# Fitting a nanobody to a DUF559 domain-containing protein

A surface that mixes exposed hydrocarbon with charge poses a double problem: a binder must cover the nonpolar side chains without burying the charged ones unpaired. The target, a DUF559 domain-containing protein from Sphingobacteriaceae, presents such a site, with leucines and an isoleucine near an arginine and a glutamate. All structures and effects on binding described here are computed predictions, not measurements.

Target sequence: MAKWGRPGQGKSIVKEIIDKGFIRIGDRFFHPSTAEAKSRLTPKKKRSKINRTGDINDTRNIRNKENHQDAFIRLIKLELDLEVWPEFYFCTERQFRIDYAIPELKIAIEQEGGIWMKGNSGHSSGSGIARDMEKNNLLVEKGWRLIRRQPNEMLSISTLCVIRKALQ

Starting nanobody: EVQLVESGGGLVQAGGSLRLSCAASGSISNTAVMRWYRQAPGKQRELVASILKNGKTEYVDSVKGRFTISRDNAENTLYLQMNSLKPEDTAVYYCWDIEDTYGGVDYWGQGTQVTVSS

Predicted complex (target, then binder):
């Protein structure tokens, strides 16, 4: 199952969307009237050097913050006055990403949406579990506190309460 | 762009009931979350109740068992049924929603005054 906020993809579907005038930026399609599409059509300044530092100075993290704003990020800003960083690279050893990070407080929020559960997909679940273990151990080594939620819980009061308790 | 207009506020004796309505100018069937907030004079705004897109409802402890949030997608209206009202419930009540779209755009109503006399 695709995580919340990700566009679906297929070759004939992609061509049809582009033929209708939508602008592809990364994984997502935007109507030409959106700020994202208008920004693409405006000449851009020369970009800074890419830095892969695994923190808030990482250019990948800065780009992801700009490009992946959503209802969860807005809600946490509204309720808790905290900056949430989507798709956050937290280390230099591997290219693991946190779904939603609060780097100021080292809080990592991960959606556990799997087609229904990671353990049910037989032959790939063993390697997926091992990769999740490596990622979780690296989060611990880097001082992150992990919160895991199902996608349908992300906007709930209960998720807000779990995050609020981590602030205490 | 969605406009939210609250109604149904007023003055009521303690122990009484009120039903607040929030009319939306567009469809609410695909909003991610709708909520009621309240703000008493000199206090910070506080969350009261939420209803998720899938219909799940949630309440803060101070109103559980007394307040019921609901919505009618055909009428594009959010409701708050308030029973067993207390003077502590006196506040301006605000309707809020957030879209399930890029950028996470949220909207606020103008508010409706609820006053509970002892």
């Amino acid at each position: 199952m695709a995580k919340w906020g990700r566009p679906g993809q297929g070759k004939s579907i992609v061509k049809e969307i582009i033929d209708k005038g939508f602008i592809r930026i990364g994984d997502r399609f935007f109507h030409p009237s959106t700020a994202e599409a208008k920004s693409r059509l405006t000449p851009k300044k020369k970009r800074s050097k890419i830095n892969r530092t695994g923190d808030i100075n990482d250019t990948r993290n800065i780009r992801n913050k700009e490009n992946h704003q959503d209802a969860f990020i807005r809600l946490i800003k509204l309720e808790l006055d905290l900056e949430v960083w989507p798709e956050f690279y937290f280390c230099t050893e591997r290219q693991f990403r946190i779904d939603y990070a609060i780097p100021e407080l080292k809080i990592a929020i991960e959606q556990e949406g799997g087609i229904w559960m990671k353990g049910n997909s037989g032959h790939s679940s063993g390697s997926g579990i091992a990769r999740d273990m490596e990622k979780n151990n690296l989060l611990v080594e880097k001082g992150w506190r992990l919160i895991r939620r199902q996608p349908n819980e992300m906007l709930s009061i209960s998720t807000l309460c779990v995050i609020r308790k981590a602030l205490q | 762009e969605v406009q939210l207009v609250e109604s149904g506020g007023g003055l009521v004796q303690a122990g009484g009931s009120l039903r607040l309505s929030c009319a939306a100018s567009g469809s609410i069937s695909n909003t991610a979350v709708m909520r009621w907030y309240r703000q008493a004079p000199g206090k910070q705004r506080e969350l009261v109740a939420s209803i998720l897109k899938n219909g799940k409802t949630e309440y803060v402890d101070s109103v559980k068992g007394r307040f019921t949030i609901s919505r009618d997608n055909a009428e594009n209206t959010l409701y708050l049924q308030m029973n067993s009202l207390k003077p502590e419930d006196t506040a301006v009540y605000y309707c809020w929603d957030i879209e399930d779209t890029y950028g996470g755009v949220d909207y606020w109503g103008q508010g409706t005054q609820v006053t509970v006399s002892s």

Numbering is sequential along each chain and follows no antibody scheme. Initially, the nanobody's CDR3 lies against a target helix bearing Ala71, Arg74, Leu75 and Leu78, while Arg35 of CDR1 pairs with Glu79 on that helix. CDR2 covers a second target patch, from Leu155 to Ser158. Each trial modifies the working design, meaning the best one so far.

## G104S

Gly104 in CDR3 grazes the target's Asp70, Ala71 and Arg74. After G104S, the predicted affinity is lower. The serine packs against Asp70 and Ala71 and hydrogen-bonds to the Ala71 backbone, so added contacts do not explain the loss. The loop may need glycine's conformational freedom, and the glycine stays.

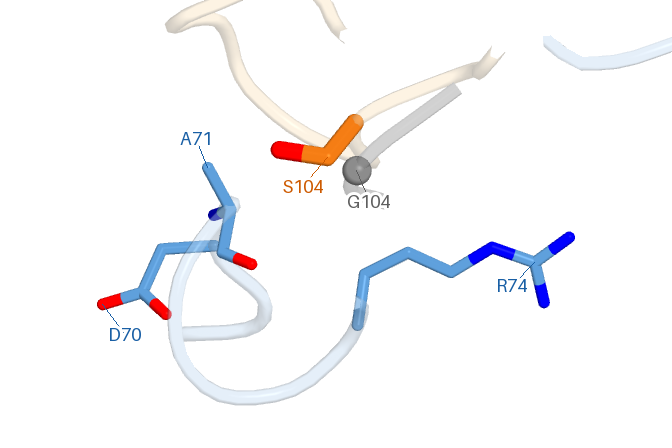
G104S near target Asp70, Ala71 and Arg74, with the old binder overlaid on the new pose (old side chain gray, new orange, target blue). Only one of the repeated predictions is pictured each time, with dashes for its possible hydrogen bonds; the discussion ignores those that don't recur across predictions.

## E99H + Y102E + D106K

In CDR3, Glu99 brushes target Ala71, Tyr102 brushes Gln69, and Asp106 forms a salt bridge with Arg74. For this combination, predicted binding is greatly weakened relative to the working design. No reliable pose emerges. A lysine facing Arg74 could turn attraction into repulsion, although the other edits may contribute. All three are dropped.

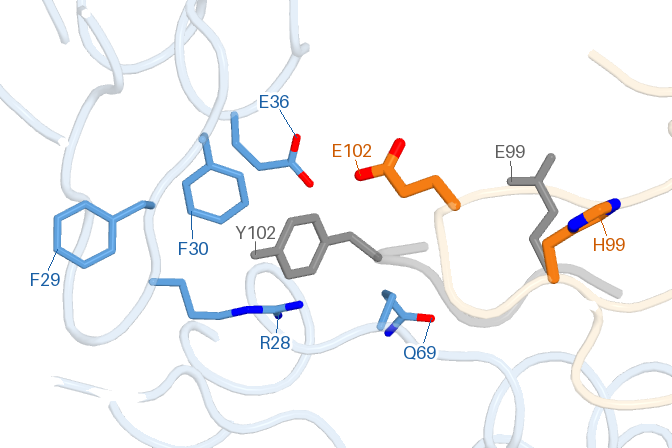
Y102E and E99H, overlaid on the earlier pose, with target Arg28, Phe29, Phe30, Glu36 and Gln69.

## T57P + I98F + G103N

Thr57 in CDR2 has no persistent contact. In CDR3, Ile98 rests on target Ala71 and Arg74, and Gly103 makes a backbone-to-backbone hydrogen bond with Gln69. According to the prediction, this variant binds better than the working design, which it replaces.

Phe98 extends the packing to target Leu75 and Leu78, Asn103 lies against Gln69 and Asp70, and Pro57 stays out of contact. As the pose shifts, binder Val33, Tyr37 and Trp96 lose packing on Leu155, Glu79 and Leu78, respectively. An aromatic ring spanning the helix's nonpolar face is a plausible source of the gain, but its effect is not isolated.

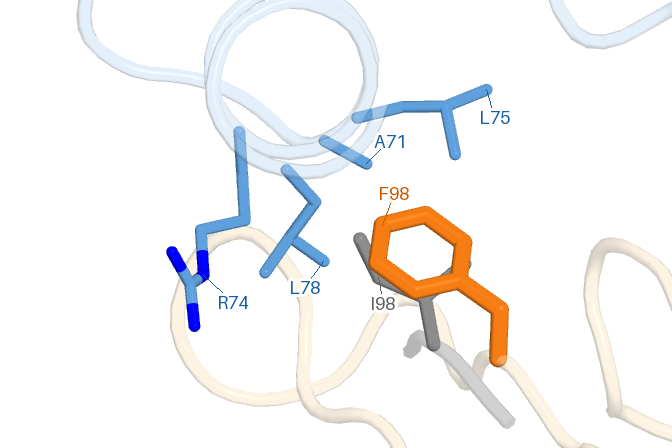
I98F with target Ala71, Arg74, Leu75 and Leu78.

## L52N + N54Q

In CDR2, Leu52 covers target Leu155 and Ser156, while Asn54 grazes Asn152. After L52N + N54Q, the expected affinity is lower. Asn52 only skims target Asn152 and Gln54 has no lasting contact, although in the shifted pose binder Arg35 gains a hydrogen bond to the Leu155 backbone. A polar amide is probably a poor cover for Leu155. Neither edit is kept.

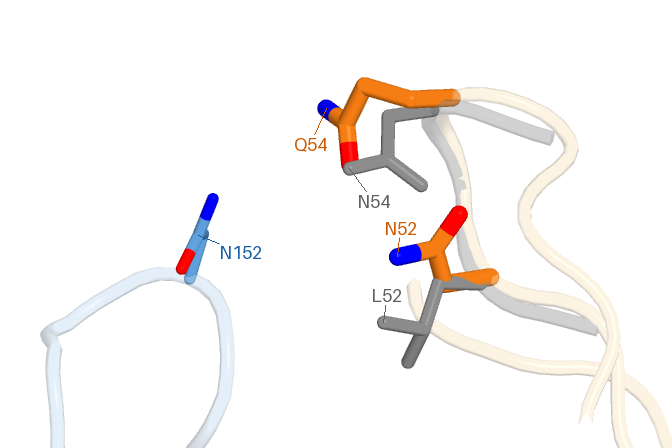
L52N and N54Q with target Asn152, the old binder overlaid on the new pose.

## Y102P

Tyr102 in CDR3 now has no consistent contact with the target. With Y102P, predicted binding is improved, and the edit joins the working design.

The proline only lightly touches target Gln69, Asp70 and Arg74, but the pose changes. Binder Lys56 gains a salt bridge with Glu153, the Thr101 backbone hydrogen-bonds to Arg74, and Asn103 loses its packing on Gln69 and Asp70. Because proline restricts backbone rotation, it may favor a loop shape that presents carbonyl groups to the arginine.

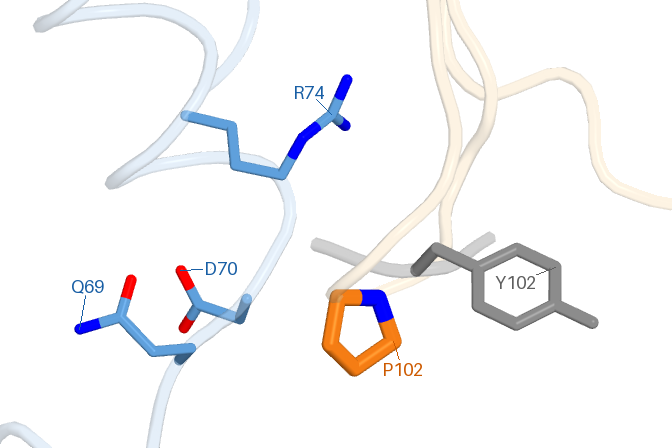
Y102P with target Gln69, Asp70 and Arg74, the old binder overlaid on the new pose.

## R35Q + L52I + D100N

Binder Arg35 pairs with target Glu79, Leu52 covers Leu155 and Ser156, and Asp100 in CDR3 grazes Ala71. The variant is predicted to bind far worse than the working design and is discarded. It has no dependable pose. Glutamine cannot supply the positive charge, and isoleucine branches closer to the backbone than leucine, so both patches may be disturbed at once.

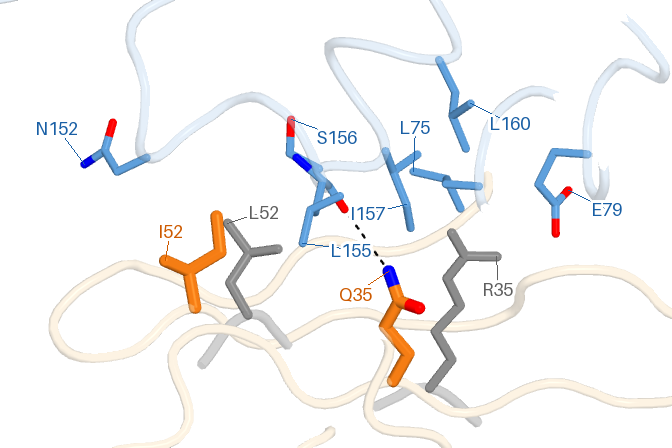
L52I and R35Q with target Leu75, Glu79, Asn152, Leu155, Ser156, Ile157 and Leu160.

## P57T + F98L + V105D

Binder Pro57 makes no regular contact, Phe98 spans the target helix, and Val105 in CDR3 brushes Arg74. After these edits, the computed affinity is much lower.

Leu98 packs only on target Leu75, while Thr57 and Asp105 find no stable partner. The altered pose gains a hydrogen bond from binder Tyr37 to Glu79 and restores the Asp106 salt bridge with Arg74, but loses the Thr101 backbone bond. Reduced coverage of the helix is a likely contributor, and the edits are set aside.

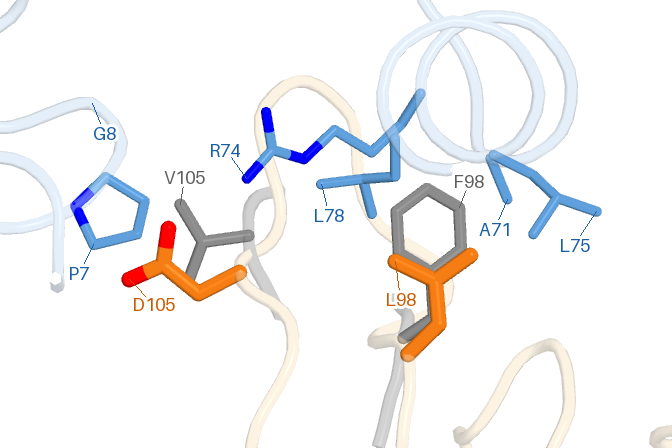
F98L and V105D with target Pro7, Gly8, Ala71, Arg74, Leu75 and Leu78.

## E58D

Glu58 in CDR2 lies against target Ser156 and Ile157 and hydrogen-bonds to the backbone of Ile157 and Ser158. With E58D, modelled binding is greatly weakened, so glutamate is retained.

Aspartate keeps both hydrogen bonds and the Ile157 contact but no longer packs on Ser156. The pose moves, breaking binder Lys56's salt bridge and adding the Tyr37 bond to Glu79. Being one methylene shorter, aspartate may reach the same backbone groups only by pulling the nanobody out of position.

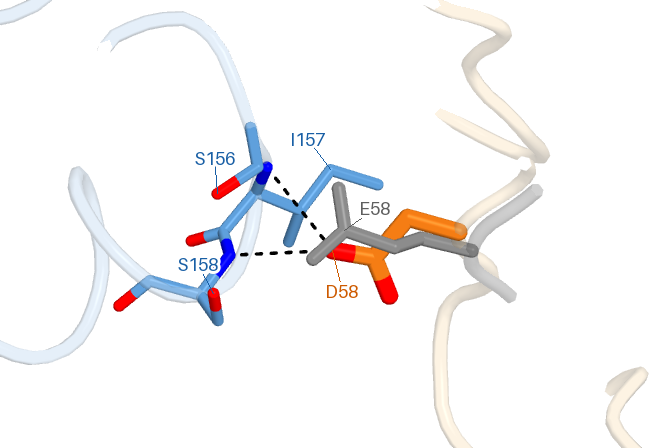
E58D with target Ser156, Ile157 and Ser158.

## R35Y + V105F

Binder Arg35 supplies the salt bridge to target Glu79, and Val105 grazes Arg74. According to the prediction, this variant binds worse than the working design, which stands.

Tyr35 packs on target Leu75 and hydrogen-bonds to the Leu155 backbone, while Phe105 skims Arg24. In the new pose, binder Val33 and Tyr37 gain contacts, but Leu52 loses its packing and Lys56 its salt bridge. The gains apparently fail to offset these losses and the missing charge at position 35.

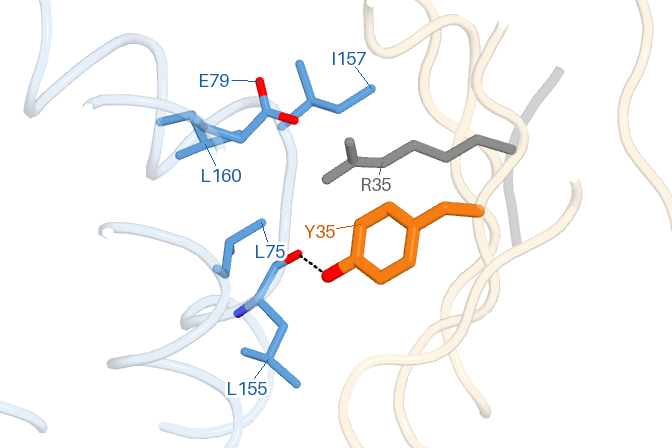
R35Y with target Leu75, Glu79, Leu155, Ile157 and Leu160.

## R35D + G104F

Binder Arg35 pairs with target Glu79, and the Gly104 backbone now hydrogen-bonds to Arg74. After R35D + G104F, the predicted affinity is far lower, with no trustworthy pose. Aspartate could repel Glu79, and phenylalanine could distort CDR3. Their effects cannot be separated, and neither is kept.

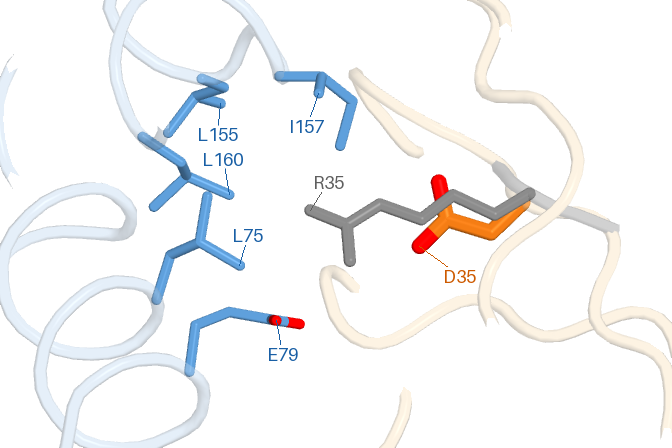
R35D, overlaid on the earlier pose, with target Leu75, Glu79, Leu155, Ile157 and Leu160.

## F98I + N103V

Binder Phe98 covers target Ala71, Arg74, Leu75 and Leu78, while Asn103 brushes Arg74. For this pair, predicted binding is weakened, and the working design is unchanged.

Ile98 reaches neither leucine, and Val103 only skims target Asn67 and Gln69. As the pose moves, binder Tyr37 and Trp96 regain contacts, but the Lys56 salt bridge, the Thr101 backbone bond and the Glu58 bond to Ser158 disappear. This again suggests, without proving, that position 98 needs the ring's breadth.

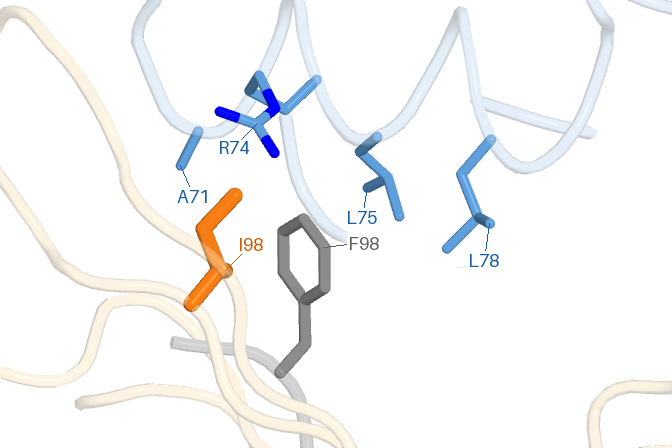
F98I with target Ala71, Arg74, Leu75 and Leu78.

## A32L + G104M

Ala32 in CDR1 grazes target Leu155, and binder Gly104 bonds to Arg74 through its backbone. The variant is predicted to bind far worse than the working design and is dropped.

Leu32 packs on Leu155, and Met104 keeps the backbone bond while packing on Ala71 and Arg74. However, the pose shifts: binder Arg35, Tyr37 and Trp96 gain contacts, while Lys56, Thr101 and Glu58 each lose a polar interaction. The added bulk may displace a better overall arrangement.

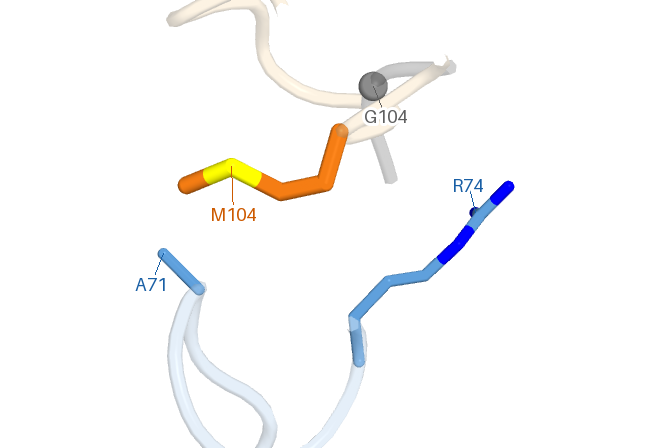
G104M with target Ala71 and Arg74.

## D100F + G104S

In CDR3, Asp100 lightly touches target Ala71, and the Gly104 backbone engages Arg74. After D100F + G104S, the expected affinity is much lower, and both edits are rejected. The pose is too uncertain to interpret. The result agrees with the earlier cost of serine at 104, although Phe100 may add a penalty.

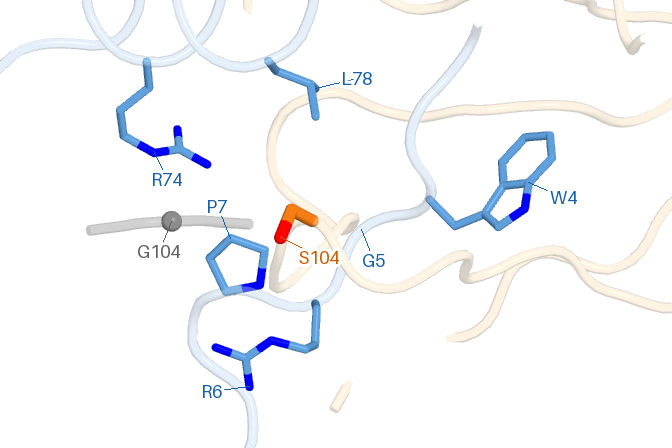
G104S, overlaid on the earlier pose, with target Trp4, Gly5, Arg6, Pro7, Arg74 and Leu78.

## L52S

Binder Leu52 rests on target Leu155 and Ser156. With L52S, computed binding is greatly weakened, so leucine stays. Serine merely brushes Asn152 and Leu155, and the pose shifts, losing binder Lys56's salt bridge. This lone edit supports the inference that the patch needs a sizeable nonpolar cover.

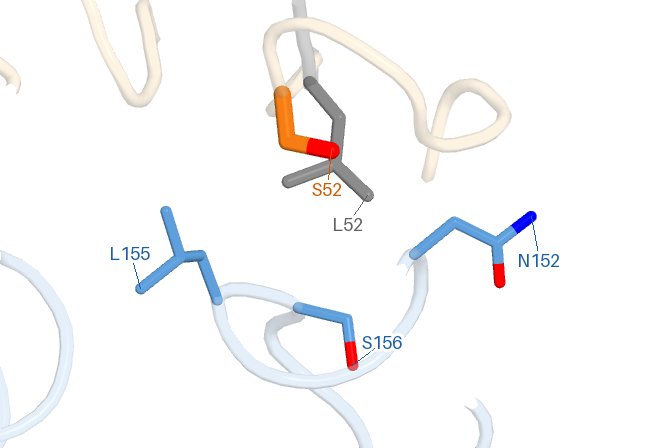
L52S with target Asn152, Leu155 and Ser156.

## T31S + V105R

Thr31 in CDR1 has no sustained contact, and Val105 in CDR3 grazes target Arg74. According to the prediction, this variant binds better than the working design, and both edits are adopted.

Ser31 remains out of contact, and Arg105 only brushes Arg74. Elsewhere, binder Arg35 gains packing on Ile157, while Lys56 loses its salt bridge with Glu153, which therefore seems dispensable. These contacts offer no clear explanation for the gain.

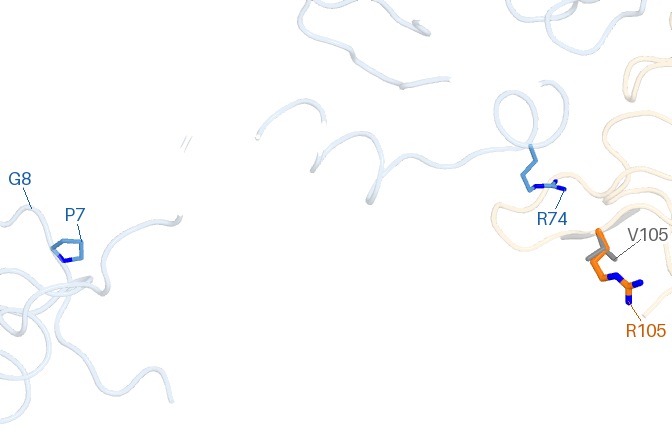
V105R with target Pro7, Gly8 and Arg74.

## What the target asks of a binder

The best design overall carries T31S + T57P + I98F + Y102P + G103N + V105R. It is predicted to bind far better than the starting nanobody, with a confidently modelled interface.

Final sequence: EVQLVESGGGLVQAGGSLRLSCAASGSISNSAVMRWYRQAPGKQRELVASILKNGKPEYVDSVKGRFTISRDNAENTLYLQMNSLKPEDTAVYYCWDFEDTPNGRDYWGQGTQVTVSS

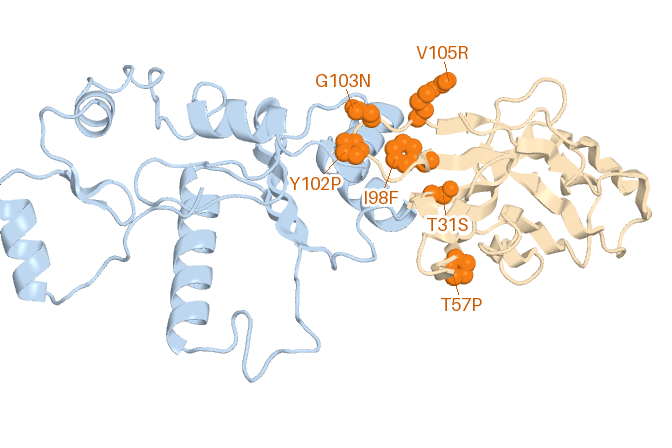
The final complex, with the target pale blue, the binder pale orange and side chains that differ from the start as orange spheres.

On the target helix, the predictions favor a broad aromatic side chain at binder position 98, covering Ala71, Arg74, Leu75 and Leu78, with Asp106 also packing on Leu78. Target Arg74 is held by the backbone of binder residues 99, 101, 102 and 104, in a loop that fares best with proline at 102 and glycine at 104. Target Glu79 appears best served by the positive charge of binder Arg35.

On the second patch, the predictions favor leucine at binder position 52 over Leu155 and Ser156, and a full-length glutamate at 58 to reach the backbone of Ile157 and Ser158. Binder Arg35, Leu47 and Ser50 complete the packing around Ile157.

They disfavor a small polar residue at 52, a shorter acid at 58 and a side chain at 104. Removing the charge at 35 or the ring at 98 also looks unfavorable, though these changes come only alongside other edits. Extra contacts alone are a poor guide, since several variants gain them while shifting the pose and losing predicted affinity.